The starting design was a nanobody that lay across the β-sheet of its target, the 30S ribosomal protein S6 from Phascolarctobacterium, using all three CDRs and part of its framework. All structures and binding effects described here were computed, and none was measured. Numbering runs sequentially along each chain and follows no antibody scheme.

Target sequence: MRKEYEMVFIVKPIEKKQFEVAIQKIENIITDNGDDIKVTERWGKKHIAYQINGFNEGLFAFIIFQAEDKTVKNLEKMINHTDEIIQNMIIRKEMESSKQLYRLK

Starting nanobody: QVQLQESGGGLVQAGGSLRLSCAASGIISDLKVMAWYRQTPGKQRERIAIILNEGSTKYVDSVKGRFTISRDDAKNTMYLQMNSLIPEDTAVYYCNLLEIVGPTREEFWGRGTQVTVSS

Predicted structure:
């Protein structure tokens, strides 16, 4: 069953080509599994409130996609082996009945 | 921490308009994505409009051309202008915020506001 996910990831700030390569790798994993990309937004270079791997800046991207859970596992595996991606944050959107109230994370 | 409060819901006749507001307090980052969801009884919550960090907007087909999402960053408030309302728009409307703070992501939901469109 496909679910909606939101993803933010951060690439080392030193090369814009590496940023685009990382976006393409992520999009390919989603599309190779037959899943659907809804939005890709490039936020570009932004400040990081706490240093990550010695960086206080990073190249940020945001993706909304619809995918099976196995696609998310494949993304996490690829990211673990991709040195230029210094952070990723993936969330599954909760789709609940009207009887369920706001939930804290 | 971040709190979201919807307002502006209510009862309106078909063909009418409403403007929903979502006031956010406690935001500490400039990196955020905001959205409106709605839910009818027995159905899954549906994202109907989103405003992205850089300001671009997207809508589901059922509201495109009738609803407009906007954001006032100085007031930390998001809006949904709803025009040409039809009974099928009757739902609880929720605001949603994704905030990026350093290496972390936080998601927040409002409590919801009821919109009822009578024929």
């Amino acid at each position: 069953m496909r679910k909606e996910y939101e993803m933010v990831f951060i690439v080392k700030p030193i090369e814009k080509k590496q940023f685009e390569v990382a976006i393409q790798k992520i999009e390919n994993i989603i599309t190779d599994n037959g899943d659907d990309i809804k939005v890709t937004e490039r936020w570009g270079k932004k400040h990081i409130a706490y240093q990550i791997n010695g960086f206080n800046e990073g190249l940020f991207a945001f993706i909304i996609f619809q995918a099976e859970d196995k696609t998310v596992k494949n993304l996490e595996k690829m990211i673990n082996h991709t040195d230029e991606i210094i952070q990723n944050m993936i969330i599954r959107k909760e789709m609940e009945s009207s009887k369920q109230l706001y939930r804290l994370k | 921490q971040v709190q979201l409060q919807e307002s502006g819901g209510g009862l309106v006749q078909a063909g009418g308009s409403l403007r929903l507001s979502c006031a956010a307090s406690g935001i500490i980052s400039d990196l955020k994505v905001m959205a409106w969801y709605r839910q009818t009884p027995g159905k899954q919550r549906e994202r109907i409009a989103i405003i992205l960090n850089e300001g671009s907007t997207k809508y589901v087909d059922s509201v495109k051309g009738r609803f407009t999402i906007s954001r006032d960053d100085a007031k930390n408030t998001m809006y949904l202008q709803m025009n040409s309302l039809i009974p099928e728009d009757t739902a609880v409307y929720y605001c949603n915020l994704l905030e990026i703070v350093g290496p972390t992501r936080e998601e927040f939901w409002g409590r919801g506001t009821q919109v009822t469109v009578s024929s």

The binder's Leu31, Val33, Leu52, Asn53, Leu98 and Ile100 gathered around the target's Trp43 and Phe62. CDR3 reached on toward the target's Ile52, Gln87, Met89 and Ile91, while the framework rested against the loop carrying Met95. Salt bridges joined the binder's Arg47, Glu54 and Glu107 to the target's Glu4, Lys46 and Lys93, respectively. A script chose the swaps, and each round was compared with the incumbent, the best design up to that point.

The first round tried R105Y in CDR3, which was predicted to weaken binding. Arg105 had packed against the target's Met89 and Ile91, and the tyrosine variant could not be placed on the target with confidence. An aromatic ring is a reasonable partner for those greasy side chains, so the contacts alone did not explain the loss in this background.

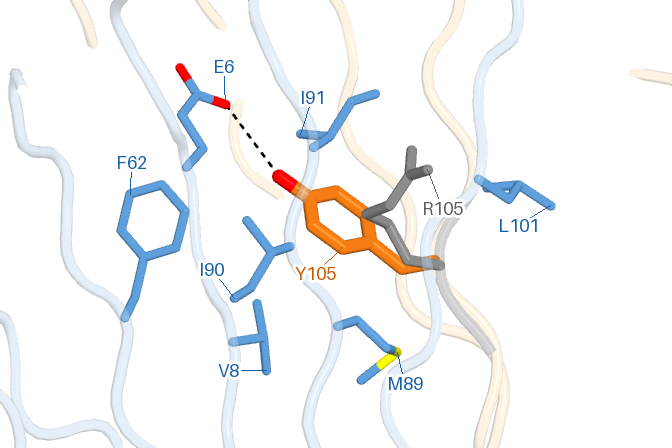
R105Y near the target's Met89, Ile90 and Ile91, with the old side chain gray, the new one orange and target residues blue. Only one of the repeated predictions is pictured each time, with dashes for its possible hydrogen bonds; the text counts only contacts that most of the models share.

Round two combined L98I and I100R, both in CDR3, and was expected to reduce affinity sharply. Leu98 had rested on the target's Phe62, and Ile100 on its Val8 and Trp43. No reliable pose emerged for the variant. Putting a charge on that nonpolar patch may have been costly, but the altered branching at position 98 could also have contributed.

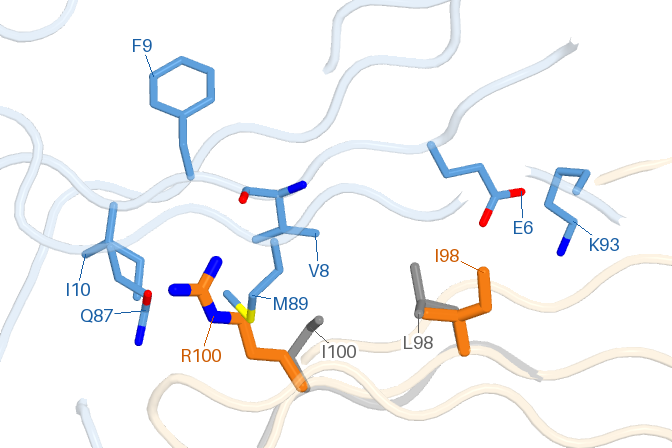
L98I and I100R laid onto the earlier design's pose, near the target's Val8, Ile10 and Met89.

G102I and P103A came next, together giving a far poorer predicted binder. In CDR3, Gly102 had only grazed the target's Ile10, Ile48 and Ala49, while Pro103 had packed against Tyr50, Ile52 and Gln87. The variant's position was uncertain. Added bulk at the glycine or a smaller contact surface at 103 could have been responsible, and the pairing left that open.

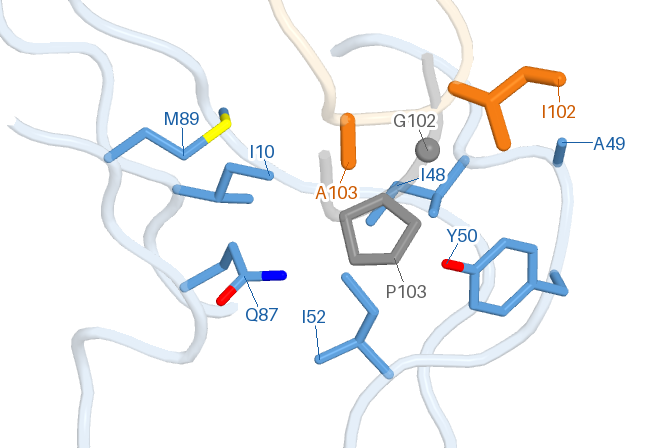
G102I and P103A beside the target's Ile48, Ala49, Tyr50, Ile52 and Gln87.

In round four, V33T in CDR1 was predicted to destabilize the complex severely. Val33 had sat against the target's Trp43 and Phe62, and with threonine there the docking became doubtful. Threonine has nearly valine's shape but trades a methyl for a hydroxyl, which suggested that this aromatic surface offered little to compensate a polar group for leaving water.

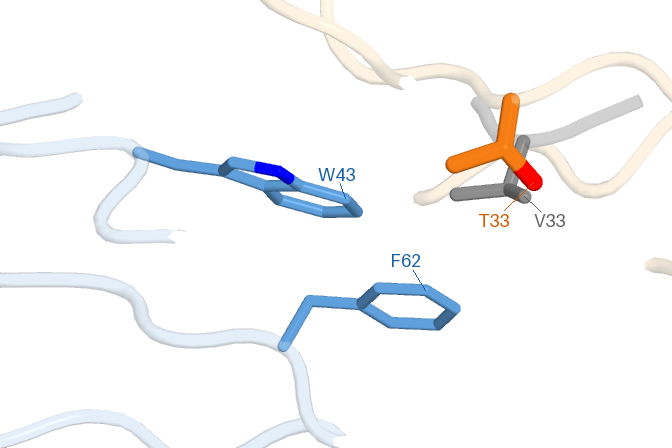
V33T next to the target's Trp43 and Phe62.

The CDR2 swap S56W followed and was predicted to weaken binding greatly. Ser56 had made only glancing contact with the target's Glu41, and the tryptophan variant found no convincing pose. A large indole may have been hard to accommodate beside that carboxylate, though so light an original contact offered little evidence.

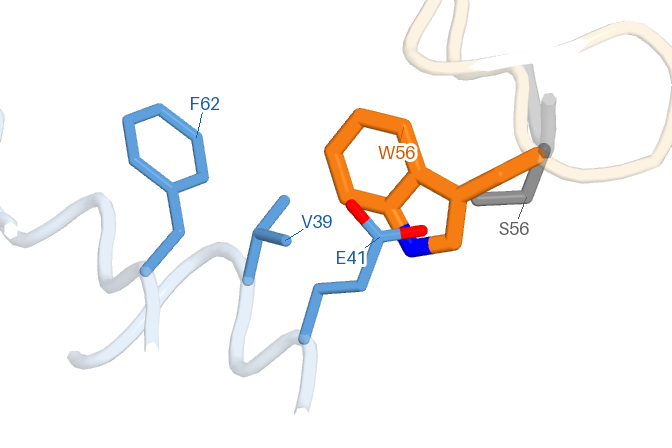
S56W laid onto the earlier design's pose, near the target's Val39, Glu41 and Phe62.

Round six paired L98A with E106A in CDR3 and produced a poorer predicted binder, without a dependable model of the complex. Leu98 had covered part of the target's Phe62, whereas Glu106 had no steady partner. Lost packing at 98 was the simpler explanation, but neither swap was tested alone.

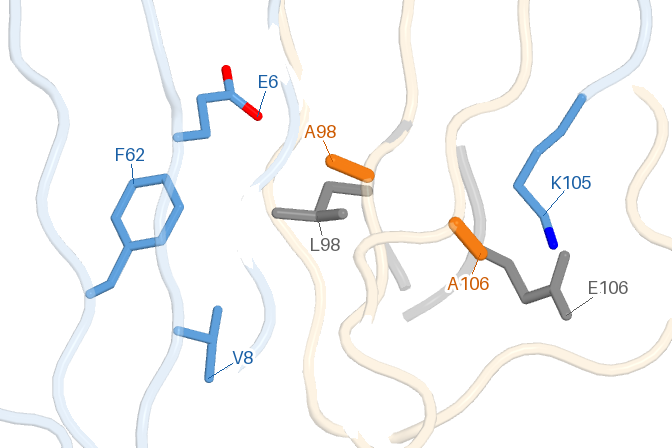
L98A and E106A laid onto the earlier design's pose, with the target's Glu6, Val8 and Phe62.

I100A, in round seven, was expected to reduce affinity. The isoleucine had reached the target's Val8 and Trp43, and the alanine variant's placement was unresolved. A lone methyl probably could not span that patch. Read alongside the earlier arginine variant, this pointed to a need for nonpolar bulk at position 100.

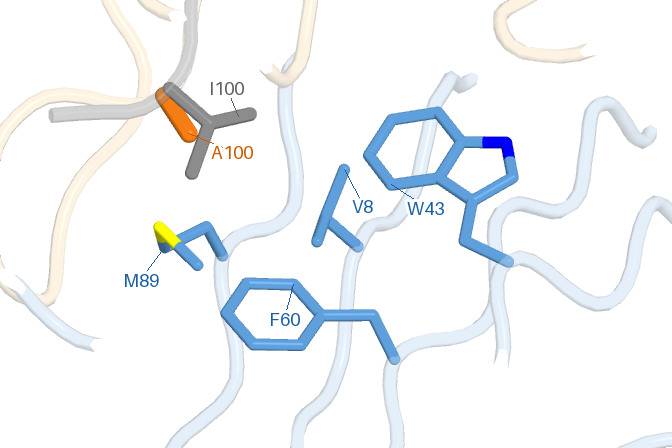
I100A laid onto the earlier design's pose, near the target's Val8, Trp43 and Met89.

The eighth round joined L31W in CDR1 to E106K in CDR3, and the pair was predicted to destabilize the complex greatly. Leu31 had nestled among the target's Trp43, Lys46 and Phe60, while Glu106 had made no lasting contact. The variant could not be docked reliably. Tryptophan may have overfilled the leucine's site, although an effect of the charge reversal could not be excluded.

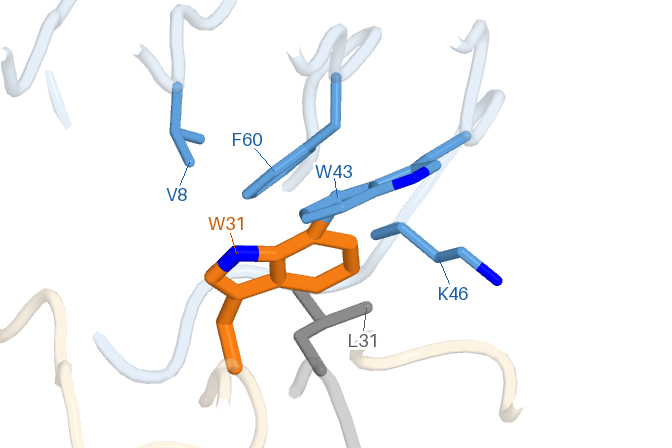
L31W among the target's Trp43, Lys46 and Phe60.

Round nine tested L98K, a far poorer predicted binder. The leucine's packing on the target's Phe62 gave way to an ill-defined complex, perhaps because a charged amine was expensive to bury there. Variants carrying isoleucine, alanine and lysine at 98 had now all lost ground, consistent with a preference for leucine's shape and character, though only lysine was tried on its own.

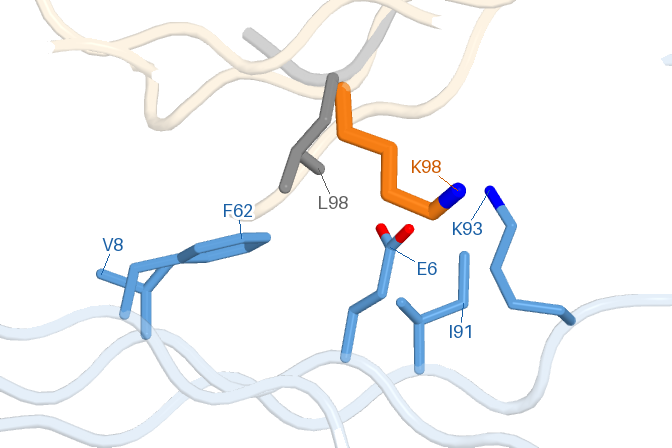
L98K laid onto the earlier design's pose, near the target's Glu6, Phe62 and Lys93.

N53A in CDR2 was then expected to reduce affinity substantially. Asn53 had packed on the target's Trp43 and hydrogen-bonded through its backbone to Glu41, and the alanine variant had no trustworthy pose. Alanine keeps the same backbone groups, so the asparagine side chain probably mattered for covering the indole or for shaping the loop.

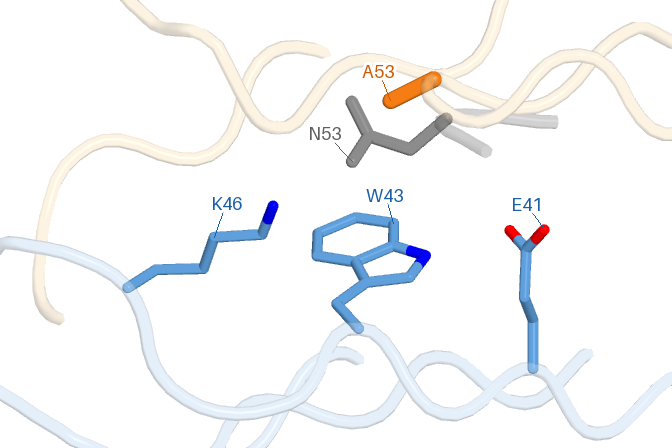
N53A laid onto the earlier design's pose, beside the target's Glu41, Trp43 and Lys46.

Round eleven made the CDR3 swap P103I, which was predicted to strengthen binding and became the incumbent. Ile103 kept the proline's contacts with the target's Ile52 and Gln87, gave up Tyr50, and gained packing and a main-chain hydrogen bond with Tyr102. Isoleucine supplies both nonpolar bulk and a backbone NH that proline lacks, and either might have helped. The pose also shifted: the binder's Leu98, Thr104 and Arg105 picked up the target's Glu6, Lys99 and Ser98, respectively, while its Ile100 left Val8.

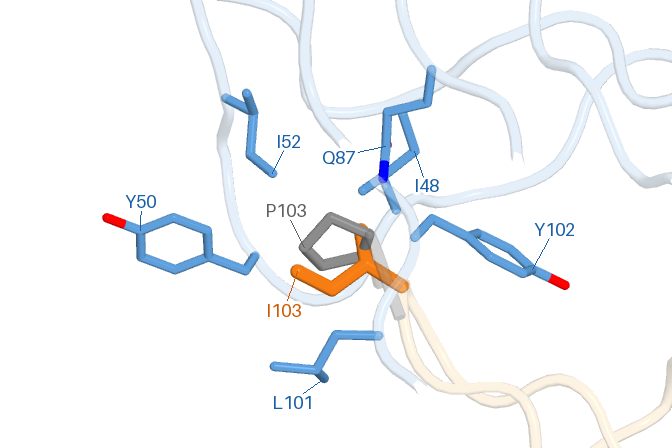
P103I with the target's Tyr50, Ile52, Gln87 and Tyr102.

On that background, R105K was predicted to destabilize the complex. Arg105 had been forming a salt bridge with the target's Glu6, hydrogen-bonding to Ser98 and Gln100, and packing on Met89 and Tyr102, despite lying near the like-charged Lys93. Lysine only packed, against Met89, Ile90 and Ile91. The pose moved, restoring the binder's Ile100 to Val8 but breaking the backbone bond from its Ile103 to the target's Tyr102. Keeping the charge was not enough, perhaps because lysine lacks the broad, flat end group of arginine.

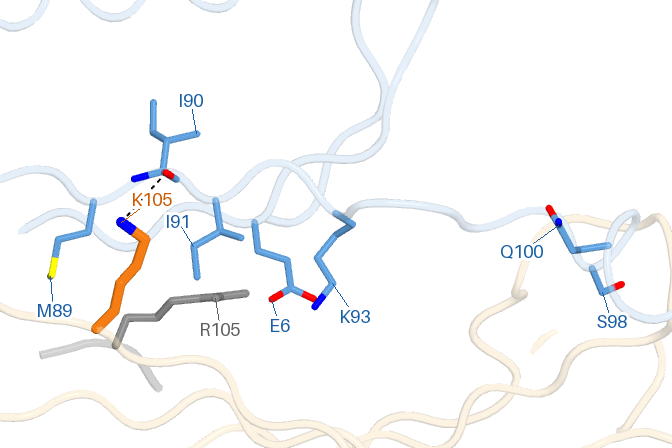
R105K near the target's Glu6, Met89, Ile90, Ile91 and Ser98.

Round thirteen brought K58Y and Y59L into CDR2 and gave a far better predicted binder, which took over as the incumbent. Lys58 had touched only the target's Val39, whereas Tyr58 also packed against Leu101, Tyr102 and Arg103 in the target's C-terminal tail. Position 59, previously without a steady contact, now formed a backbone-to-backbone hydrogen bond with the target's Tyr102. The pair seemed to recruit the tail alongside CDR2, though the credit could not be divided.

The pose shifted as well. The binder's Gln44 settled on the target's Met95 and Glu96, and its Arg45 exchanged packing on Met95 for a main-chain bond with Glu96. The binder's Leu52 and Leu98 lost their contacts with Val39 and Glu6, respectively.

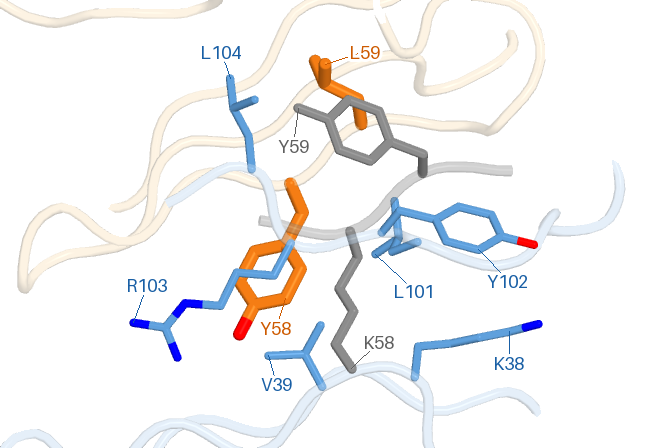
K58Y and Y59L with the target's Val39, Leu101, Tyr102, Arg103 and Leu104.

Next, E107S in CDR3 was predicted to weaken binding severely. Glu107 had formed a salt bridge with the target's Lys93 and packed on Ile91, and the serine variant could not be positioned with any certainty. Short and neutral, serine presumably could replace neither the charge pairing nor the reach.

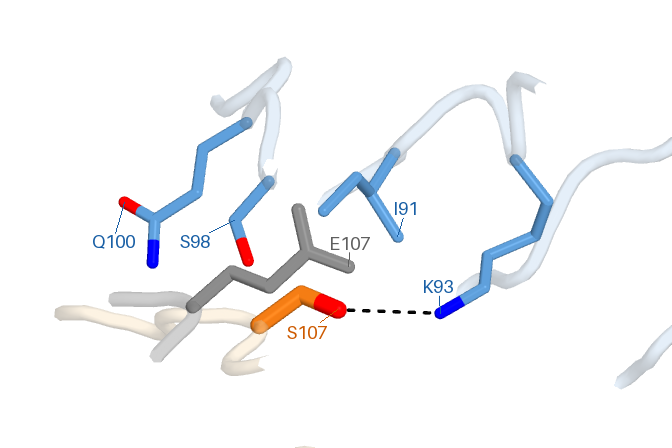
E107S near the target's Ile91 and Lys93.

Round fifteen combined N53D in CDR2 with G102L in CDR3, and was expected to reduce affinity greatly. Asn53 had lain on the target's Trp43, and Gly102 had brushed Ile48, Ala49 and Tyr50. The variant lacked a credible pose. Aspartate may have brought unwelcome charge near the target's Glu41, and leucine may have crowded the CDR3 turn, but their effects could not be separated.

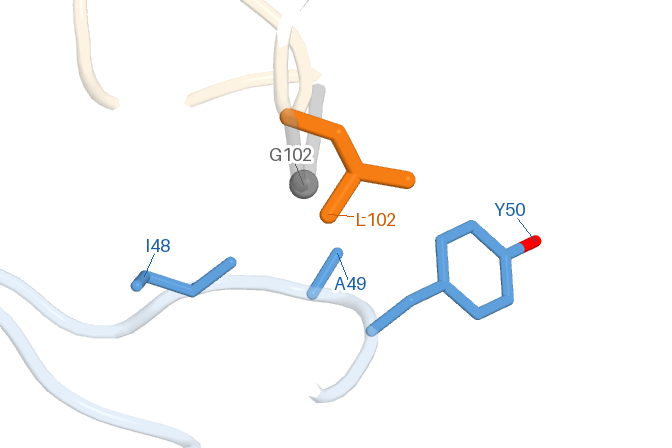
G102L beside the target's Ile48, Ala49 and Tyr50.

Round sixteen returned to R105Y, which this time was predicted to stabilize the complex and was kept. In the incumbent's pose, Arg105 had packed on the target's Met89 and Ile91 and hydrogen-bonded to the backbone of Ile90. Tyrosine retained only the packing. Elsewhere, the binder's Ser56 and Asn96 lost hydrogen bonds to the target's Arg103 and Lys93, and its Glu107 left Ile91. A neutral ring may have suited this nonpolar spot, but the contacts did not account for the gain. The contrast with round one showed that the swap's effect depended on the changes made in between.

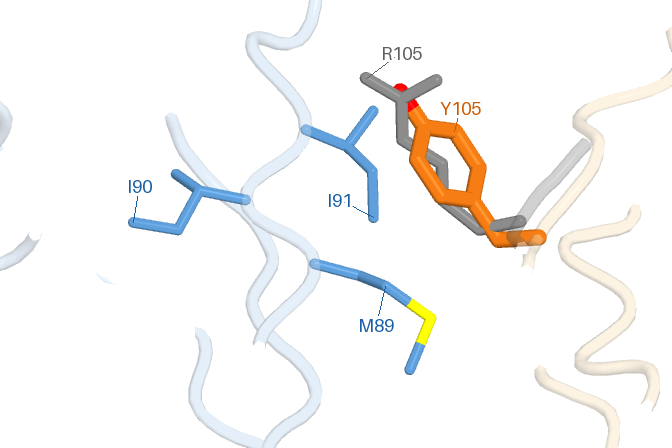
R105Y against the target's Met89, Ile90 and Ile91.

The best design overall carried K58Y, Y59L, P103I and R105Y. It was a far better predicted binder than the start, with a confidently modelled interface.

Final nanobody: QVQLQESGGGLVQAGGSLRLSCAASGIISDLKVMAWYRQTPGKQRERIAIILNEGSTYLVDSVKGRFTISRDDAKNTMYLQMNSLIPEDTAVYYCNLLEIVGITYEEFWGRGTQVTVSS

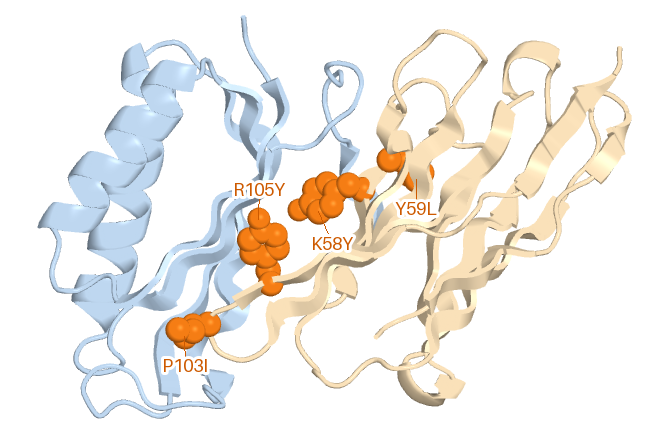
The whole final complex, with the target pale blue, the binder pale orange and side chains that differ from the start as orange spheres.

For this target, the predictions favored close-fitting nonpolar side chains over the sheet: the binder's Leu31, Val33, Leu98 and Ile100, against the surface formed by the target's Val8, Trp43, Phe60, Phe62, Met89 and Ile91. They also favored keeping the binder's Asn53 on Trp43 and its Glu107 paired with Lys93. Isoleucine at binder position 103 suited the target's Ile52 and Gln87, while tyrosine at 105 suited Met89 and Ile91 only with the other retained swaps present. The largest predicted gain came from Tyr58 and Leu59 together, which engaged the target's tail through aromatic packing and backbone pairing.

The predictions argued against a polar group at binder position 33, a charge at 98, a small side chain at 100, a short neutral one at 107 and a bulky ring at 56. Variants that enlarged Leu31 or Gly102, or put a charge at 53 or 100, also fared badly, but always alongside another swap, so those cautions were less certain.